Scientist: The target is UPF0235 protein H7210_12540 from a Phycisphaerales bacterium: MSIASQDKTSEAPATLIAVKAVPGAKRDEVVGRLGERLKVRISAPPEDGKANKAICELLARELGVRARDVEVVRGHSSAEKTLRVMGVQAIDIENKWPQ

The starting nanobody, numbered sequentially along its chain, is: QVQLQESGGGLVQAGGSLRLSCAASGSYKDDAAMTWYRQAPGKQREWVATMFDEDYKSYASSVEGRFTLSRDNAKNTVYLQMNSLKPEDTAVYYCNLQFSFKSYWGQGTQVTVSS

Folding the sequences together gives this model.
């Protein structure tokens, strides 16, 4: 019974995560909290949604969810973005990146 | 600090409709997620629906097509329109407001669906 997470719409809470994206990094990484935002460094350029895709992939990897479970919902063209993450609660984020 | 107040619960016949309201007061950011959960007697609390904004809403499979989320931003209120109600929808319904590292809960409103 190894893969049980795929049919979790009725049990999968969603969380909004506010981030601040910093371009020009050598690699993608979560730096830590910056106030109410999660500061992330992204190597991808901001144009054509490349940074947004990279941020979603980074957070999915860090939080143990699939890339399709993470979506930018506000701030597509801004350094200050809001992401929706399915299958994660606020406490999970706080435990991973405490202030 | 945010205070949430649910309302709109009650007794309804199977097949009927109810609209629940979740009014928020206090200081919070407009980009918080509003989620409905429900808990039936003797059962675990289950997720019902989440509103991220008017373009991004998500529903549990058991209620999809029957329940609809909407928001009135001037009143800081999210609504759950519940149509085609079934006895298995009987539960206390709770609203939850969440933003990154903060989570707030209401006290719940009872919905009872008679057969």
């Amino acid at each position: 019974m190894s893969i049980a997470s795929q049919d979790k719409t009725s049990e999968a809470p969603a969380t909004l995560i506010a981030v601040k994206a910093v371009p020009g990094a050598k690699r993608d990484e979560v730096v830590g909290r910056l106030g109410e935002r999660l500061k992330v460094r992204i190597s991808a350029p901001p144009e054509d949604g490349k940074a947004n895709k990279a941020i979603c992939e980074l957070l999915a990897r860090e939080l143990g969810v699939r890339a399709r479970d993470v979506e930018v919902v506000r701030g597509h063209s801004s350094a200050e973005k809001t992401l929706r993450v399915m299958g994660v609660q606020a406490i999970d984020i706080e435990n991973k990146w405490p202030q | 600090q945010v205070q949430l107040q649910e309302s709109g619960g009650g007794l309804v016949q199977a097949g009927g409709s109810l609209r629940l309201s979740c009014a928020a007061s206090g200081s919070y950011k407009d980009d918080a997620a509003m989620t409905w959960y429900r808990q039936a007697p003797g059962k675990q609390r289950e997720w019902v629906a989440t509103m991220f904004d008017e373009d991004y809403k998500s529903y549990a499979s058991s209620v999809e097509g029957r329940f609809t989320l909407s928001r009135d931003n001037a009143k800081n209120t999210v609504y759950l329109q519940m149509n085609s109600l079934k006895p298995e929808d009987t539960a206390v319904y709770y609203c939850n407001l969440q933003f990154s590292f903060k989570s707030y809960w209401g006290q719940g409103t009872q919905v009872t669906v008679s057969s």

All structures and binding effects here are computed, not measured.

Could you help me understand how Y56E, in the binder's CDR2, affects recognition?

Colleague: Predicted recognition suffers, so we keep the starting sequence. Tyr56 rests against the target's Val73, whereas the glutamate variant finds no reliable binding position. A charged group probably suits that nonpolar contact poorly.

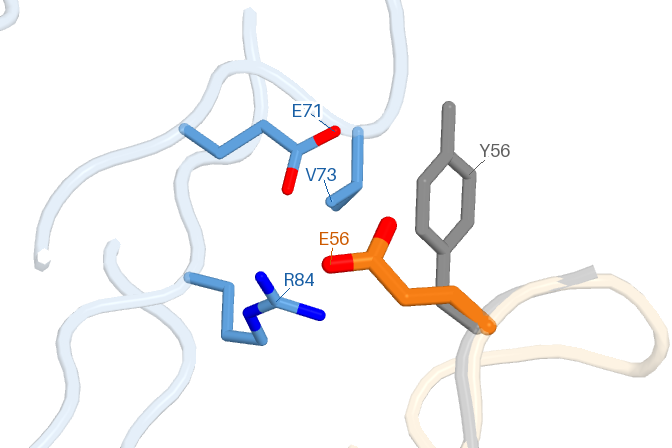
Y56E overlaid on the earlier pose near target Glu71, Val73 and Arg84, with the old side chain gray, the new orange and target residues blue. Dashes in these pictures mark polar contacts in a single prediction; a bond that most other predictions lack is treated as absent in the text.

Scientist: Does F52Y, also in CDR2, damage the interface?

Colleague: No, binding likely holds, and the parent sequence stays. Phe52 touches target Ala14, Leu16 and Arg84. Tyrosine keeps Leu16 and trades the others for Val73 and a backbone hydrogen bond to Arg74, apparently an even exchange.

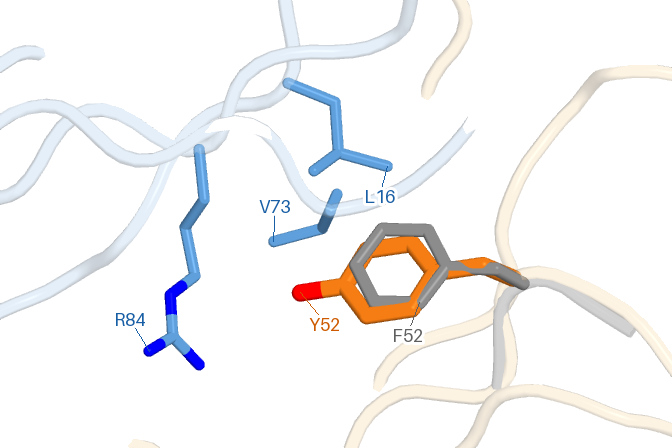
F52Y with target Leu16, Val73 and Arg84, the old binder overlaid on the new pose.

Scientist: Would swapping the parent sequence for the CDR3 variant K102S improve our hit?

Colleague: Yes, a large predicted improvement, and we carry it forward. Lys102 forms a salt bridge with target Glu36, while serine hydrogen-bonds to it through both backbone and side chain. Binder Phe101 also gains a backbone bond to Glu36 and reaches Trp97, and binder Ser100 meets Ile17. The shorter side chain may let the loop settle closer.

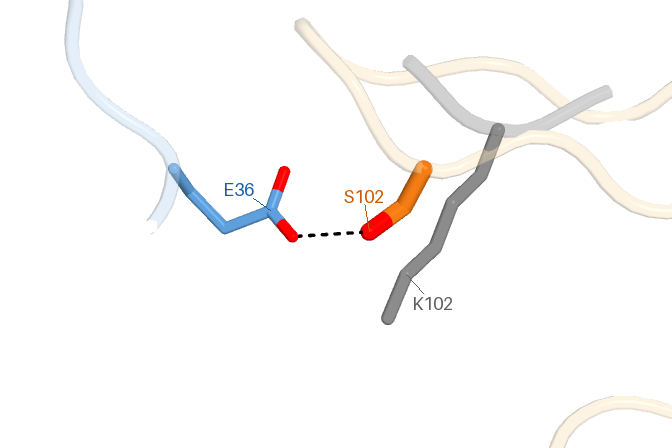
K102S beside target Glu36.

Scientist: Does S100G render the binder less effective?

Colleague: Yes, far less in the predictions, so Ser100 stays. It pairs backbone to backbone with target Leu16, touches Ile17 and Ala18, and hydrogen-bonds to the backbones of Ala18 and Glu36. Glycine only grazes this site, and new bonds elsewhere don't compensate. Losing the hydroxyl and adding flexibility probably loosens CDR3.

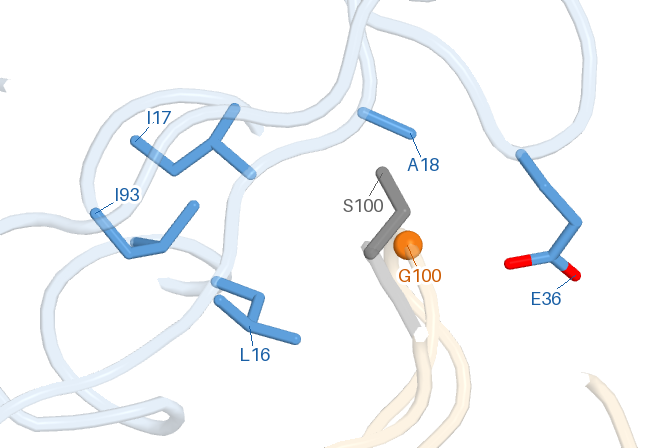
S100G among target Leu16, Ile17, Ala18 and Glu36.

Scientist: How does F52Y affect recognition now that the binder has Ser102?

Colleague: Predicted recognition improves, and this becomes the parent sequence. The ring gives up target Leu16 but keeps Ala14 and Arg84, adding a hydrogen bond to Ala14's backbone, which may explain the gain. A change's value can depend on the rest of the binder.

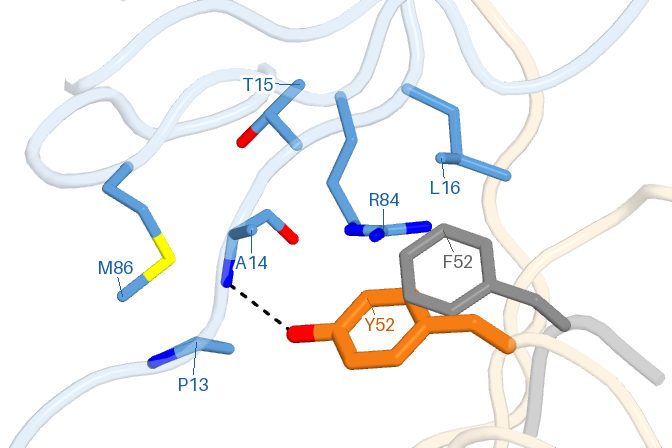
F52Y near target Ala14, Leu16 and Arg84.

Scientist: Can you tell me whether Y52E damages the interface?

Colleague: No, it likely benefits binding, and we keep it. Glutamate loses tyrosine's hold on target Ala14 but touches Leu16 and forms a salt bridge with Arg84. Charge pairing plausibly helps, though the pose also shifts, and the binder's framework Trp47 gains a backbone bond with target Thr9.

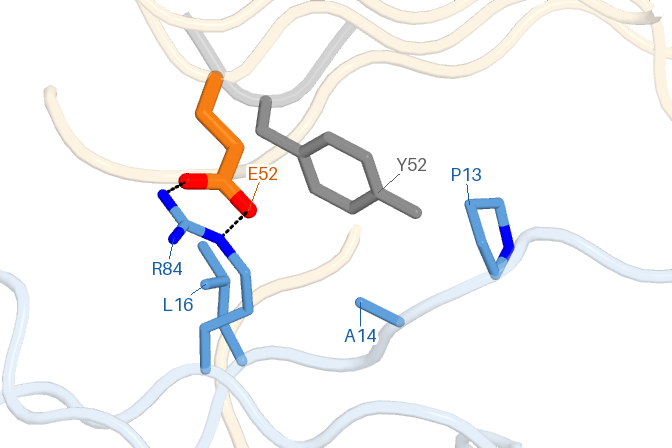
Y52E near target Ala14, Leu16 and Arg84.

Scientist: Would moving to F99P, in CDR3, improve our hit?

Colleague: No, it's a large predicted setback, so Phe99 stays. It lies against target Ala18, and with proline no dependable complex emerges. Besides removing the aromatic ring, proline may distort the backbone next to the binder's Ser100.

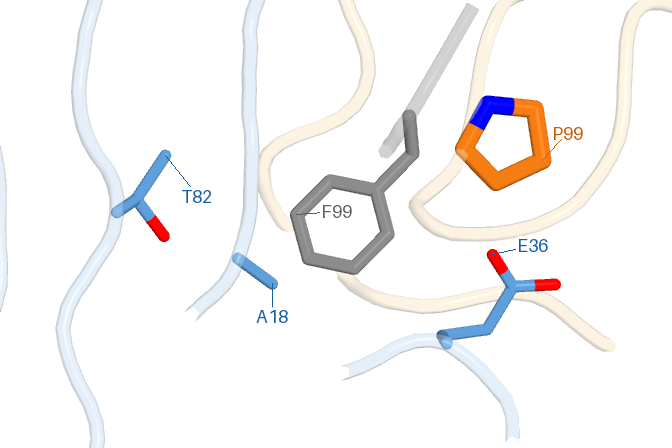
F99P overlaid on the earlier pose near target Ala18, Glu36 and Thr82.

Scientist: Does Y56L make the binder less effective?

Colleague: Yes, it's predicted to, so we leave it out. Tyr56 now leans on target Arg84. Leucine does too, but binder Glu52 and Gln98 lose target Leu16, and Trp47 loses its bond with Thr9. With glutamate also faring worse earlier, the ring may help position the binder.

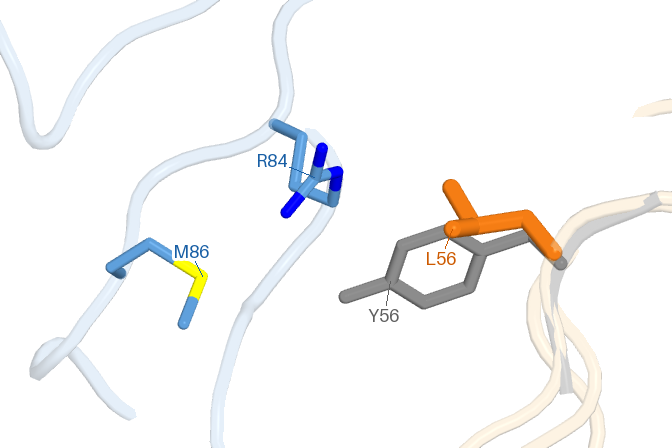
Y56L beside target Arg84 and Met86.

Scientist: What do D31L in CDR1 and S100W together do to recognition?

Colleague: Predicted recognition suffers badly, and we take neither. Binder Asp31 touches target Arg74 and hydrogen-bonds to Thr82, while Ser100 bonds with Leu16, Ala18 and Glu36. The variant has no trustworthy placement. Tryptophan may crowd serine's site, but this round can't separate the two changes.

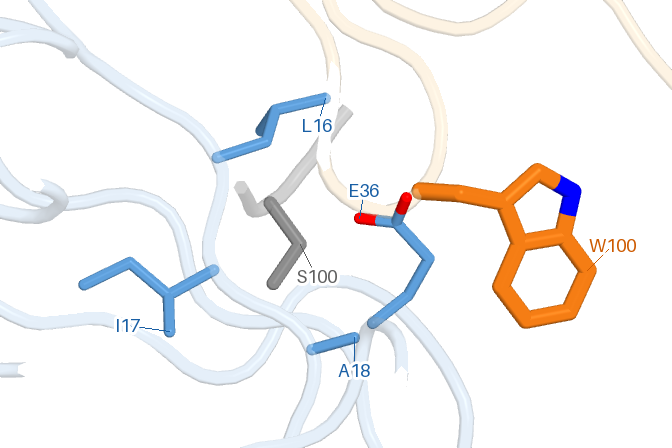
S100W overlaid on the earlier pose among target Leu16, Ile17, Ala18 and Glu36.

Scientist: Do K29F in CDR1 and S103Q in CDR3 damage the interface?

Colleague: No, together they likely benefit binding, and both join the parent sequence. Lys29 sits near the target's similarly positive Arg37, while phenylalanine makes no lasting contact. Gln103 reaches target Ala90, where serine has no steady partner. Binder Tyr28 also gains a hydrogen bond to target Glu36. Less repulsion and added contact could each help, so neither change gets sole credit.

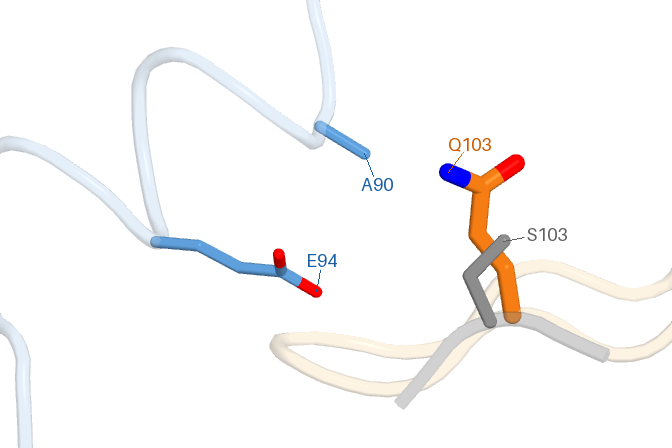
S103Q near target Ala90 and Glu94.

Scientist: Would switching to D30V, in CDR1, improve our hit?

Colleague: No, it's predicted to be a lateral change, so Asp30 stays. It only brushes target Arg74, and valine has no persistent contact, so little seems at stake.

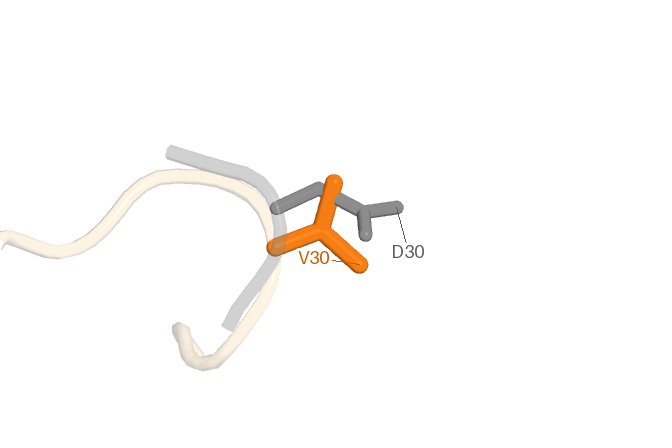
D30V, with no target residue close enough to draw.

Scientist: Does F101R leave the binder less effective?

Colleague: Yes, far less by prediction, and we keep Phe101. It nestles among target Arg33, Glu36, Ile93, Glu94 and Trp97, whereas the arginine variant has no convincing pose. Despite the glutamates, this site seems to want a nonpolar ring.

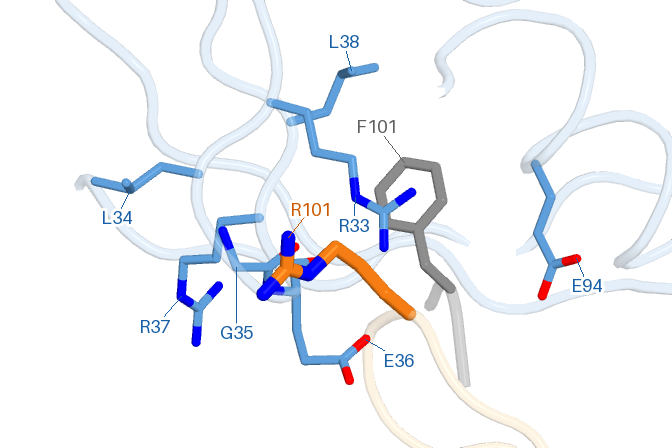
F101R overlaid on the earlier pose near target Arg33, Glu36, Leu38 and Glu94.

Scientist: How do F101P and S102D together affect recognition?

Colleague: Predicted recognition drops sharply, so the parent sequence stands. The binder adopts a different pose, with Pro101 meeting target Ala79 and Glu80 instead of phenylalanine's site. Asp102 has no stable partner, whereas serine bonds to target Glu36. The missing ring, repulsion from Glu36, or both could be responsible.

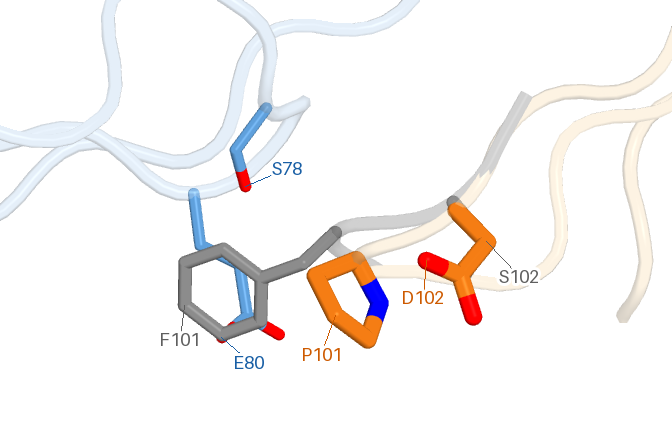
F101P and S102D with target Ser78 and Glu80, the old binder overlaid on the new pose.

Scientist: Does D31E harm the interface?

Colleague: No, binding likely holds, and we stay with Asp31. Both residues hydrogen-bond to target Arg74 through their backbone, which may be why side-chain length matters little.

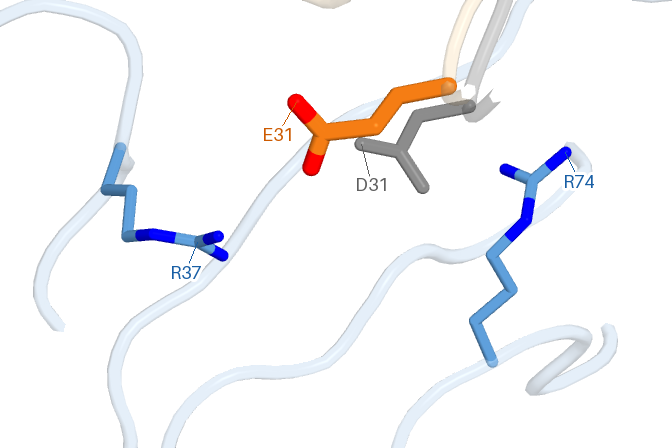
D31E near target Arg37 and Arg74.

Scientist: Would adopting F99H improve our hit?

Colleague: No, a large predicted setback, so we pass on it. Phenylalanine's contact with target Ala18 gives way to an uncertain pose. Since proline also fares badly, a large nonpolar ring may matter here, though that modest contact doesn't explain the size of the loss.

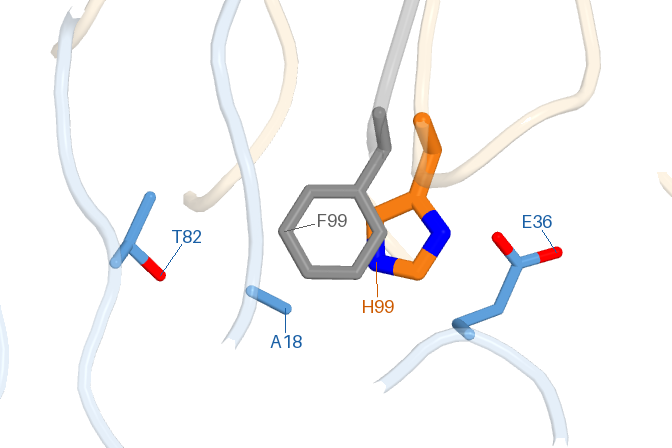
F99H overlaid on the earlier pose near target Ala18, Glu36 and Thr82.

Scientist: Does F101Q render the binder less effective?

Colleague: Yes, far less in the predictions, so Phe101 remains. With glutamine the binder finds no reliable seat. Like arginine, it is polar and flexible, and probably can't replace the ring against target Ile93 and Trp97.

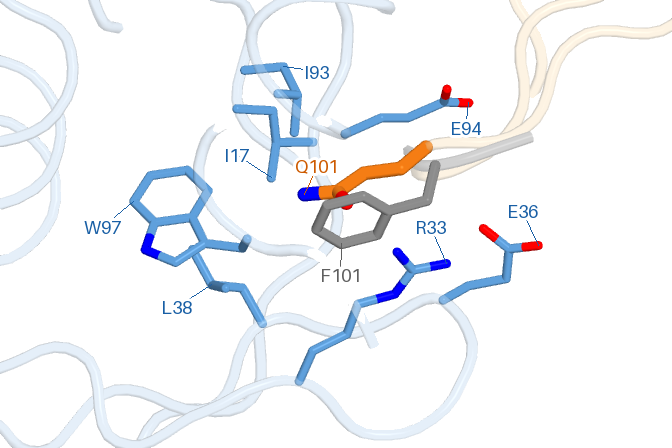
F101Q overlaid on the earlier pose among target Arg33, Glu36, Ile93 and Trp97.

Scientist: Which design comes out best?

Colleague: The one carrying K29F, F52E, K102S and S103Q, predicted to bind far better than the start, with a confidently modelled interface: QVQLQESGGGLVQAGGSLRLSCAASGSYFDDAAMTWYRQAPGKQREWVATMEDEDYKSYASSVEGRFTLSRDNAKNTVYLQMNSLKPEDTAVYYCNLQFSFSQYWGQGTQVTVSS

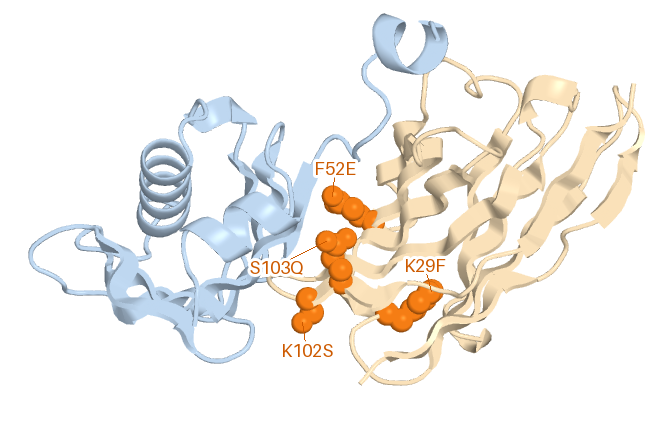
The final complex, with the target pale blue, the binder pale orange and side chains that differ from the start as orange spheres.

Scientist: What does this target want from a binder?

Colleague: The predictions favor a CDR3 lying along the target's Thr15 to Ala18 strand and gripping Glu36. On the binder, that means phenylalanine at 99, serine at 100 to bond with the target's backbone, phenylalanine at 101 against Ile93 and Trp97, and serine rather than lysine at 102. In CDR2, they favor glutamate at 52 and tyrosine at 56, both meeting target Arg84. Binder Phe29 and Gln103 are supported only as a pair, while positions 30 and 31 tolerate valine and glutamate respectively.

The predictions argue against glycine at binder position 100, proline or histidine at 99, polar replacements at 101, and giving up the ring at 56.